# Antibody Fv mutants against thiamine biosynthesis protein ThiS

Target sequence: MTTITVNGEPHHSSTQPSVADLVEKILGVRIAPDGTLPDGTTLGIAVAVNSVVIPRADWGHEHLVDEDAVEIVSATQGG

Starting Fv, with heavy (HC) and light (LC) chains each numbered sequentially: VH: EVQLQQSGAELVKPGASVKLSCTASGFTLTGYPIHWVKQRPEQGLEWIGRIDAKYGSTKYDPKFQGKATITADTSSNSAYLQLSSLTSEDTAVYYCSRIHYRKGEDYWGQGTLVTVSA VL: DIQMTQSPSSLSASLGGKVTITCKASQDIFGLLAWYQHKPGKGPRLLIHYGSRLQPGIPSRFSGSGSGRDYSFSISNLEPEDIATYYCLQVYDPWTFGGGTKLEIK

Predicted starting complex, target first:
Amino acid sequence: MTTITVNGEPHHSSTQPSVADLVEKILGVRIAPDGTLPDGTTLGIAVAVNSVVIPRADWGHEHLVDEDAVEIVSATQGG
Amino acid sequence: EVQLQQSGAELVKPGASVKLSCTASGFTLTGYPIHWVKQRPEQGLEWIGRIDAKYGSTKYDPKFQGKATITADTSSNSAYLQLSSLTSEDTAVYYCSRIHYRKGEDYWGQGTLVTVSA
Amino acid sequence: DIQMTQSPSSLSASLGGKVTITCKASQDIFGLLAWYQHKPGKGPRLLIHYGSRLQPGIPSRFSGSGSGRDYSFSISNLEPEDIATYYCLQVYDPWTFGGGTKLEIK
């Protein structure tokens, strides 16, 4: 049982999801582990875990643990 | 201790192929993507591509499509870079690298010199 | 693909001086910008990640700043050991090196 926040809202999982798993669940789309869509394009979002943005190549290898704070932001909000 | 140990220097003829190895110790190859980087004396560093051994997937810079083939063997905990149809432009030092960017950790192999000479 | 434009391609500076190197990305890379030092015969050495976070063991005279598409790297109080080529690397998607800056010290 893993409990995290996503943009300030609680989320629960019976397993430790990767960042890629979380993005699929929240957006309701299928993605490659690096965030590539089936048509070869990339999502226009960035994902931060505890205020650290995660490289797309690492989305399938970054596993979330209890109390992680995840932020999903549009590509136009980055600094 | 995390290490990436690369195979030794290669002297090869134009038109041949070469296969370079990168053996991981201190971690399991499937835990991280492995990247390959080319360094030429006057041209700087270029990303060739990566392999994700967990998912069996690769990604390449378009400049290396058809030139480079990246593979992995989980039983030997090793990644490989094969270069085909060698020319003088392939003379370079080749590095493998593993990063955990969130922790600020990166590891580089010692580099393998490939010399393509007639 | 994300392009990285690094300037200048070479620098010459005096001991004790300060130099600044810039990198510009073709799109937002969300702070996922690293600075590497490369010396002949050695592998690349990570100095700074996330645009500004200094790696353990790296002297504080190295610094980085920037966000979005625009990033800067500076070395103050230049020492002879700083003779090297410096590269930015974006790691957001997938990886792109800047063209490099060769630093010489007179």

All structures here are models, and every gain, loss or preservation of binding is computed rather than measured.

## Heavy-chain loops

HC R102Y, in CDR-H3, scores about level with the starting sequence, which remains the working design. The arginine lies against target V52, I54 and E62 and forms a salt bridge with E62. Tyrosine covers the same residues without the charge pair, suggesting that a large side chain can serve here without being positive.

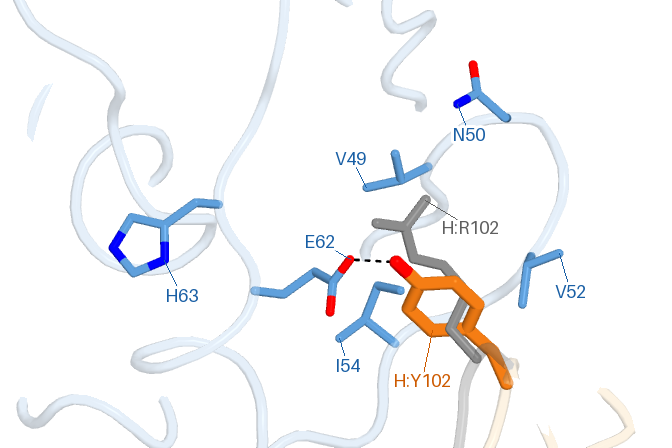
HC R102Y near target V52, I54 and E62, with the old side chain in gray, the new one in orange and target residues in blue. Here and below, any dashes link polar atoms that lie close in one sampled model; a bond that most other predictions lack is treated as absent in the text.

HC S57L, in CDR-H2, is expected to be a stronger binder and becomes the working design. Serine makes no consistent contact, whereas leucine reaches P33 in a target loop. The added nonpolar contact with the proline ring probably outweighs the accompanying loss of a hydrogen bond from HC K54 to the backbone of target G60.

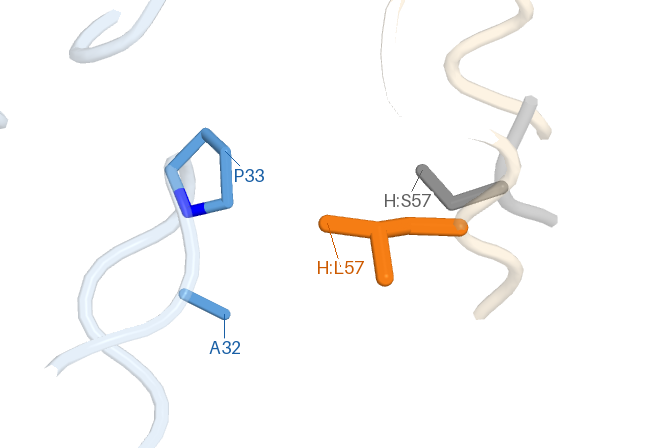
HC S57L beside target A32 and P33.

HC P33R, in CDR-H1, is predicted to be severely damaging and is discarded. The proline rests against target A57 and H61. The mutant yields no reliable model of the complex, so its contacts cannot be read, but a long, charged side chain plausibly fits poorly where a compact ring sat.

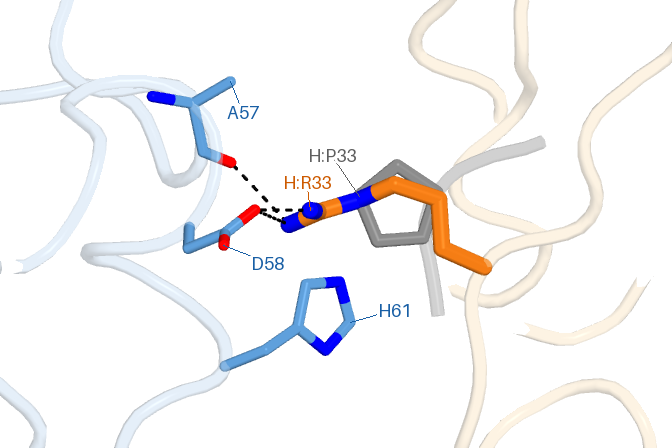
HC P33R with target A57, D58 and H61.

## Contacts along target V52–E62

LC L32R, in CDR-L1, scores far below the working design and is not kept. Leucine meets the nonpolar side chains of target V53 and P55. With arginine, the antibody cannot be placed on the target with confidence, perhaps because this patch offers neither room for the longer side chain nor a partner for its charge.

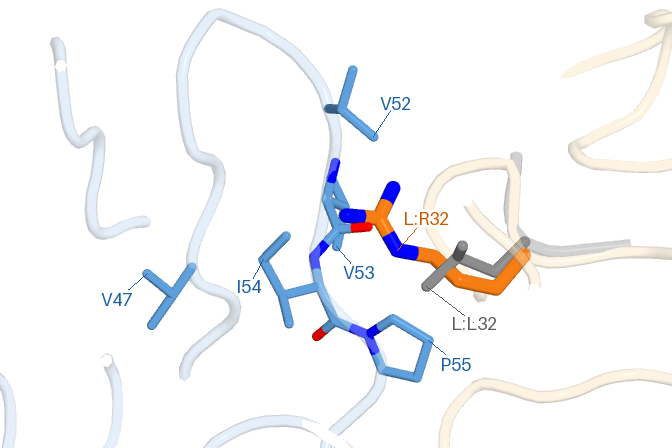
LC L32R laid onto the earlier design's pose, near target V53 and P55.

HC H100R, in CDR-H3, is predicted to be advantageous and joins HC S57L in the working design. Histidine forms a hydrogen bond with target E62, which the arginine only grazes. Meanwhile, HC R102 gains contact with target I54, and HC P33 loses contact with target A57. These shifts do not clearly explain the gain. A positive charge near acidic target D58 and E62 may help, although the new arginine forms no salt bridge.

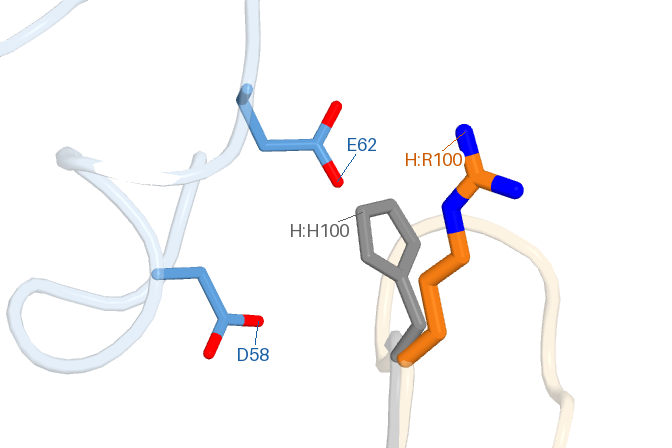
HC H100R near target D58 and E62.

LC Y92D, in CDR-L3, is predicted to be tolerated but brings no gain, so tyrosine stays. The tyrosine contacts target A46 and R56 and hydrogen-bonds to the target's I45 backbone and to R56, including through its own backbone. Aspartate gives up I45 and A46, but still touches R56 and bonds to its backbone, and adds a salt bridge with it. That bridge may offset the lost contacts, along with two other changes: LC D93 approaches the like charge of target D34, and HC R50 leaves target A57.

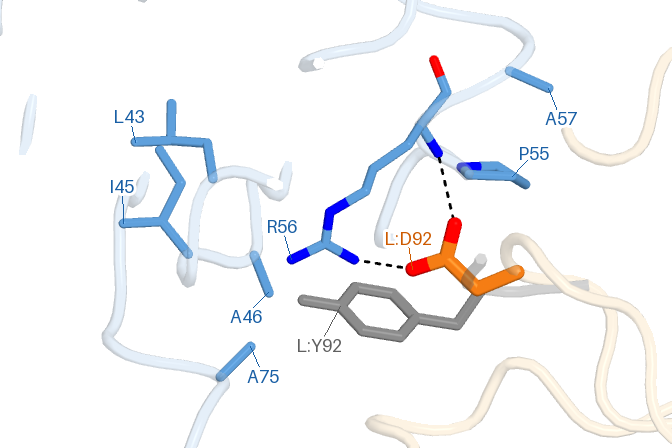
LC Y92D among target I45, A46 and R56.

LC V91I, also in CDR-L3, is expected to hurt binding and is set aside. Both side chains touch target P55. Elsewhere, HC R102 loses target I54 while HC P33 regains target A57. The extra carbon may nudge the neighboring loops in an already filled space, though the contacts do not establish a cause.

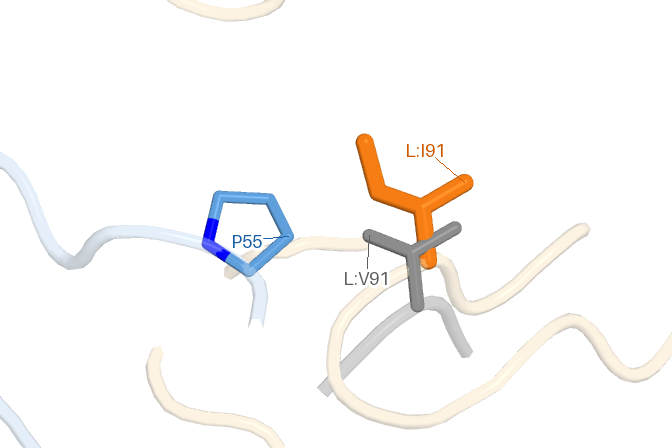
LC V91I beside target P55.

HC P33I, in CDR-H1, scores below the working design, and proline is retained. Isoleucine preserves the contact with target H61, but HC R102 separates from target V49. Since arginine also fares poorly at this position, nonpolar character alone seems insufficient, and proline's compact shape or its restraint of the backbone may be what matters.

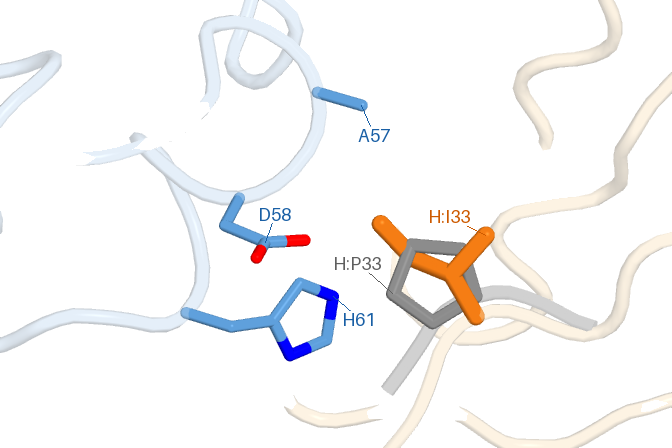
HC P33I with target A57, D58 and H61.

## The light chain at target V52–P55

LC L32A is expected to leave binding about unchanged and is not adopted. Alanine loses the leucine's contact with target P55 and only brushes target V53. However, LC Y50 and LC Y92 now lie against V53, and HC P33 touches target A57. The neighboring tyrosines may compensate for the smaller side chain, which would help explain why trimming the leucine is tolerated when substituting arginine is not.

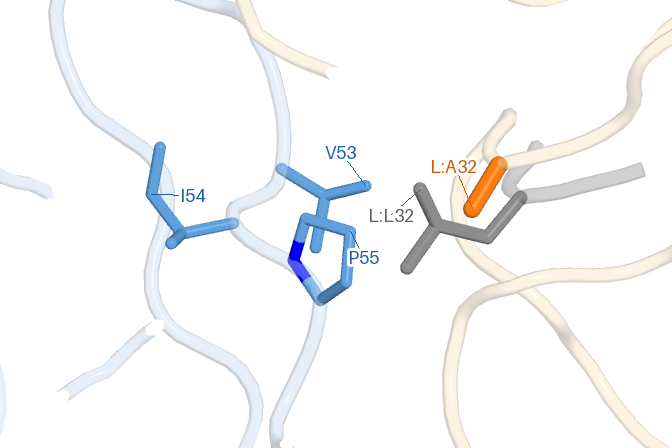
LC L32A near target V53 and P55.

LC Y50V, in CDR-L2, is expected to be a weaker binder and is dropped. Tyrosine lies against target V52 and forms a hydrogen bond with the backbone of target V53. Valine makes no lasting contact, probably because it is too short to reach this loop. A renewed contact between HC P33 and target A57 apparently does not make up the difference.

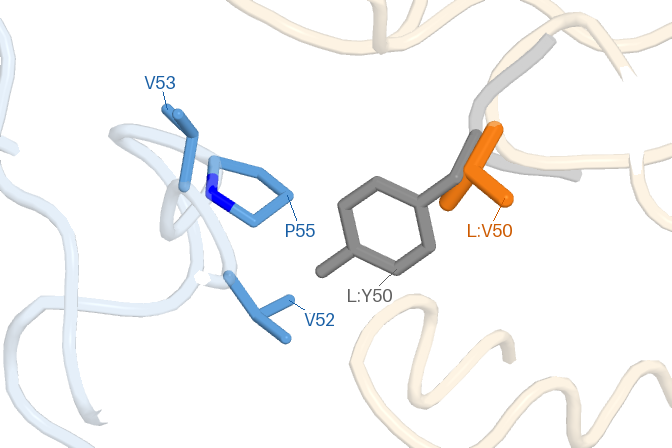
LC Y50V near target V52, V53 and P55.

## CDR-H1 and CDR-H2

HC Y32I, in CDR-H1, scores on a par with the working design, which stays as it is. The tyrosine touches target D58 and H61 and forms a hydrogen bond with target E62, while isoleucine keeps only a glancing contact with H61. The tyrosine's interactions therefore seem to add little net benefit, despite their extent in the model.

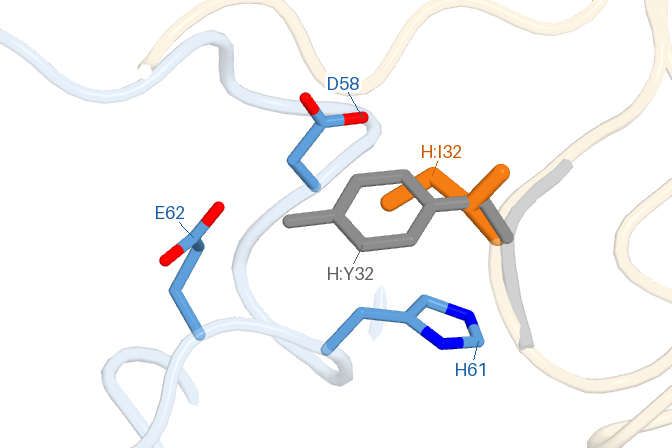
HC Y32I beside target D58, H61 and E62.

HC D52I, in CDR-H2, is expected to hurt binding greatly and is rejected. Aspartate sits against target H61 and hydrogen-bonds to it. Isoleucine cannot form that bond and touches target D34 instead. Although HC P33 gains target A57, HC R50 loses it, HC K54 leaves H61, and HC Y55 loses its hydrogen bond to the target's G60 backbone. This spread of losses suggests that the aspartate helps seat the whole loop.

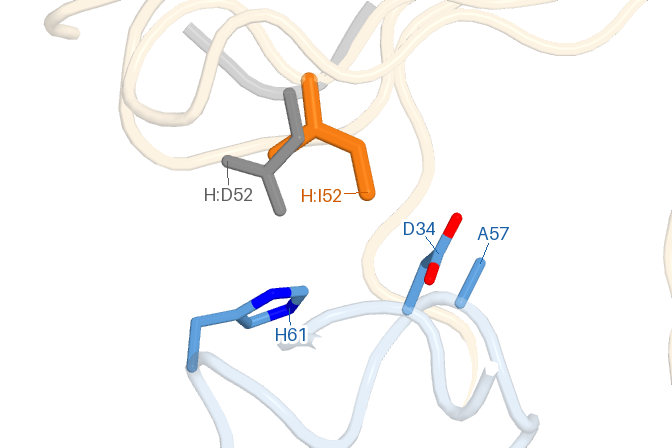
HC D52I with target D34, A57 and H61.

HC L57R, also in CDR-H2, is predicted to be neutral, so leucine is kept. In the working design, the leucine contacts target P33 and D34. Arginine retains P33, reaches target A32 and forms a salt bridge with D34, while LC Y92 gains contact with target I45. Both leucine and arginine reach the proline that serine misses, so length may count for more than charge here. The cost of stripping water from the charged groups could cancel the benefit of the bridge.

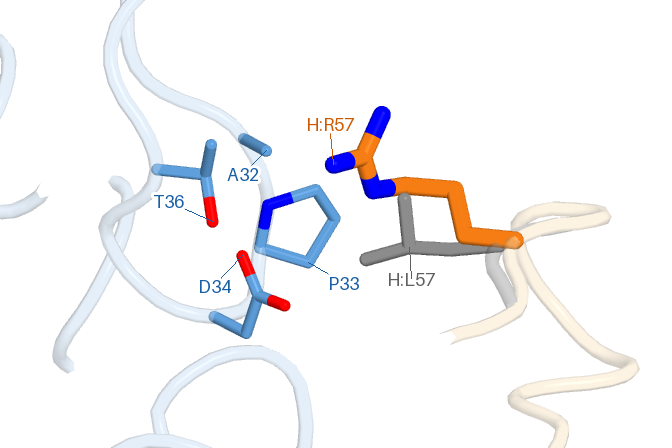
HC L57R along target A32, P33 and D34.

## Around target V53, R56 and H61

LC L32G scores about the same as the working design and does not replace it. Like alanine, glycine loses target P55 and scarcely reaches target V53. LC Y50 also loses its hydrogen bond to the V53 backbone. CDR-H3 may compensate: HC Y101 meets target V52, and HC R102 gains a hydrogen bond to the target's H63 backbone and a salt bridge with target D68. The result also hints that the cost of LC Y50V involves more than its lost hydrogen bond.

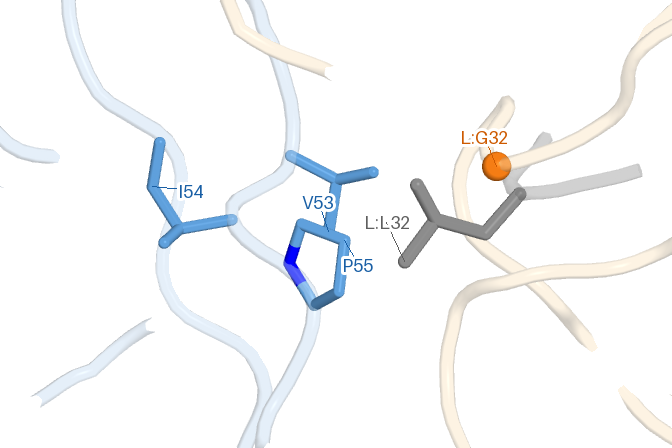
LC L32G near target V53 and P55.

HC Y32N is predicted to be tolerated, with no advantage, and is not carried forward. Asparagine makes only marginal contact with target D58 and H61 and lacks the tyrosine's hydrogen bond to target E62. With both a polar and a nonpolar replacement accepted, this position appears permissive.

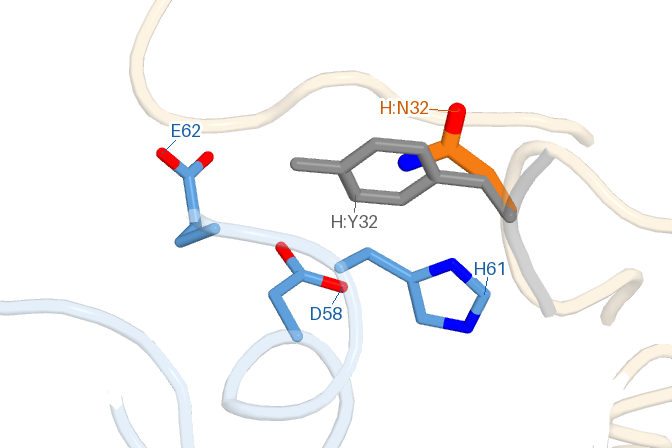
HC Y32N beside target D58, H61 and E62.

LC D93P, in CDR-L3, is predicted to be highly damaging and is discarded. The aspartate lies against R56 in a target helix, and the mutant gives no trustworthy bound arrangement. Proline removes a negative charge near that arginine and constrains the backbone beside LC Y92, whose own backbone bonds to R56. Either effect could be responsible, and this mutation does not separate them.

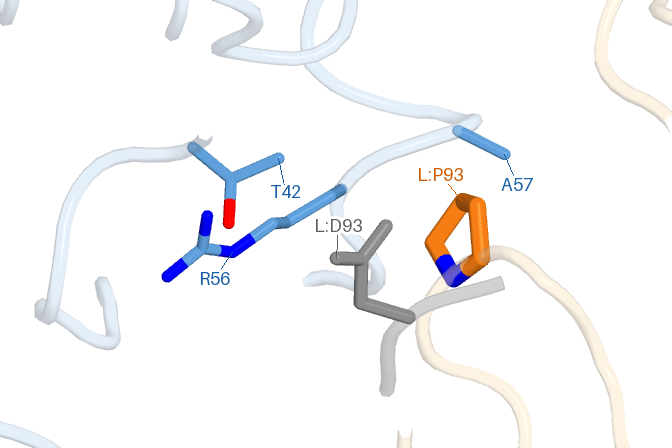
LC D93P laid onto the earlier design's pose, near target T42, R56 and A57.

HC D52T scores far below the working design, so aspartate stays. Threonine loses the hydrogen bond to target H61 and has no stable target contact. HC K54 again leaves H61, and HC Y55 loses both its contact and its hydrogen bond with target G60. New light-chain interactions, a contact from LC Y92 to target I45 and a hydrogen bond from LC D93 to target T42, do not rescue the mutant. Isoleucine and threonine are both uncharged and branch close to the backbone, so aspartate's charge, its shape or both may be needed.

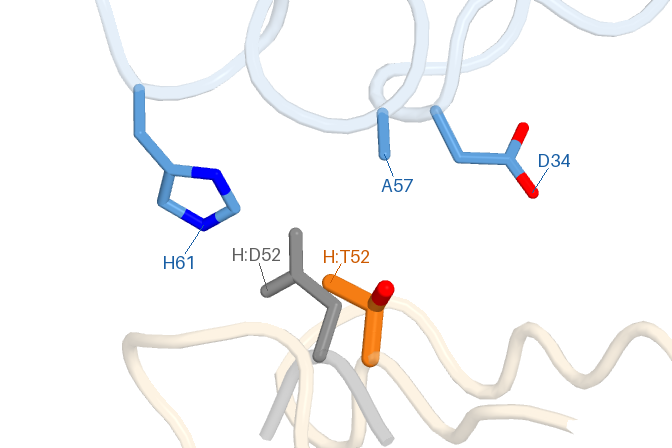
HC D52T with target D34, A57 and H61.

## The resulting design and the ThiS surface

The best design overall is HC S57L/H100R. It scores far above the starting Fv, and its interface is predicted with confidence.

Final sequence: VH: EVQLQQSGAELVKPGASVKLSCTASGFTLTGYPIHWVKQRPEQGLEWIGRIDAKYGLTKYDPKFQGKATITADTSSNSAYLQLSSLTSEDTAVYYCSRIRYRKGEDYWGQGTLVTVSA VL: DIQMTQSPSSLSASLGGKVTITCKASQDIFGLLAWYQHKPGKGPRLLIHYGSRLQPGIPSRFSGSGSGRDYSFSISNLEPEDIATYYCLQVYDPWTFGGGTKLEIK

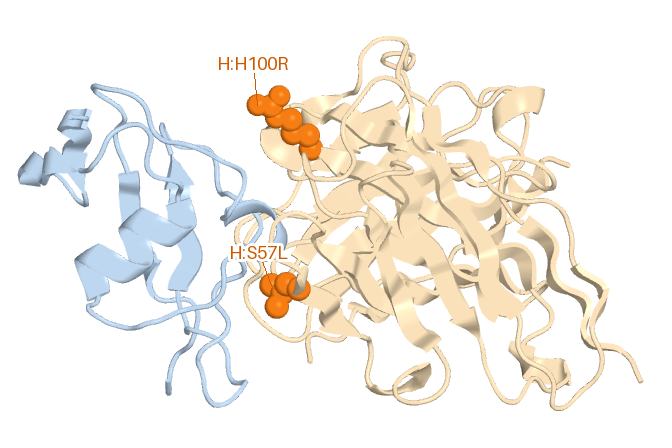
The whole final complex, with the target in pale blue, the binder in pale orange and the side chains that differ from the start as orange spheres.

Around target G60 and H61, the predictions favor aspartate at HC 52 to hydrogen-bond with the histidine and a compact proline at HC 33 beside it. They also favor a side chain at HC 57 long enough to reach target P33, either leucine or arginine, and arginine over histidine at HC 100, near target E62. Along target V52–P55, they favor the reach of tyrosine at LC 50 and valine over the larger isoleucine at LC 91. At target R56, they favor keeping LC D93, with either tyrosine or aspartate at LC 92.

There is more latitude at HC 32, at HC 102, where tyrosine can stand in for arginine, and at LC 32, which accepts smaller residues. The salt bridges introduced at HC 57 and LC 92 bring no net predicted gain. The changes to avoid, according to the models, are arginine at LC 32 against the nonpolar patch, larger side chains at HC 33 or LC 91, shortening LC 50 to valine, proline at LC 93, and uncharged, branched replacements for HC D52.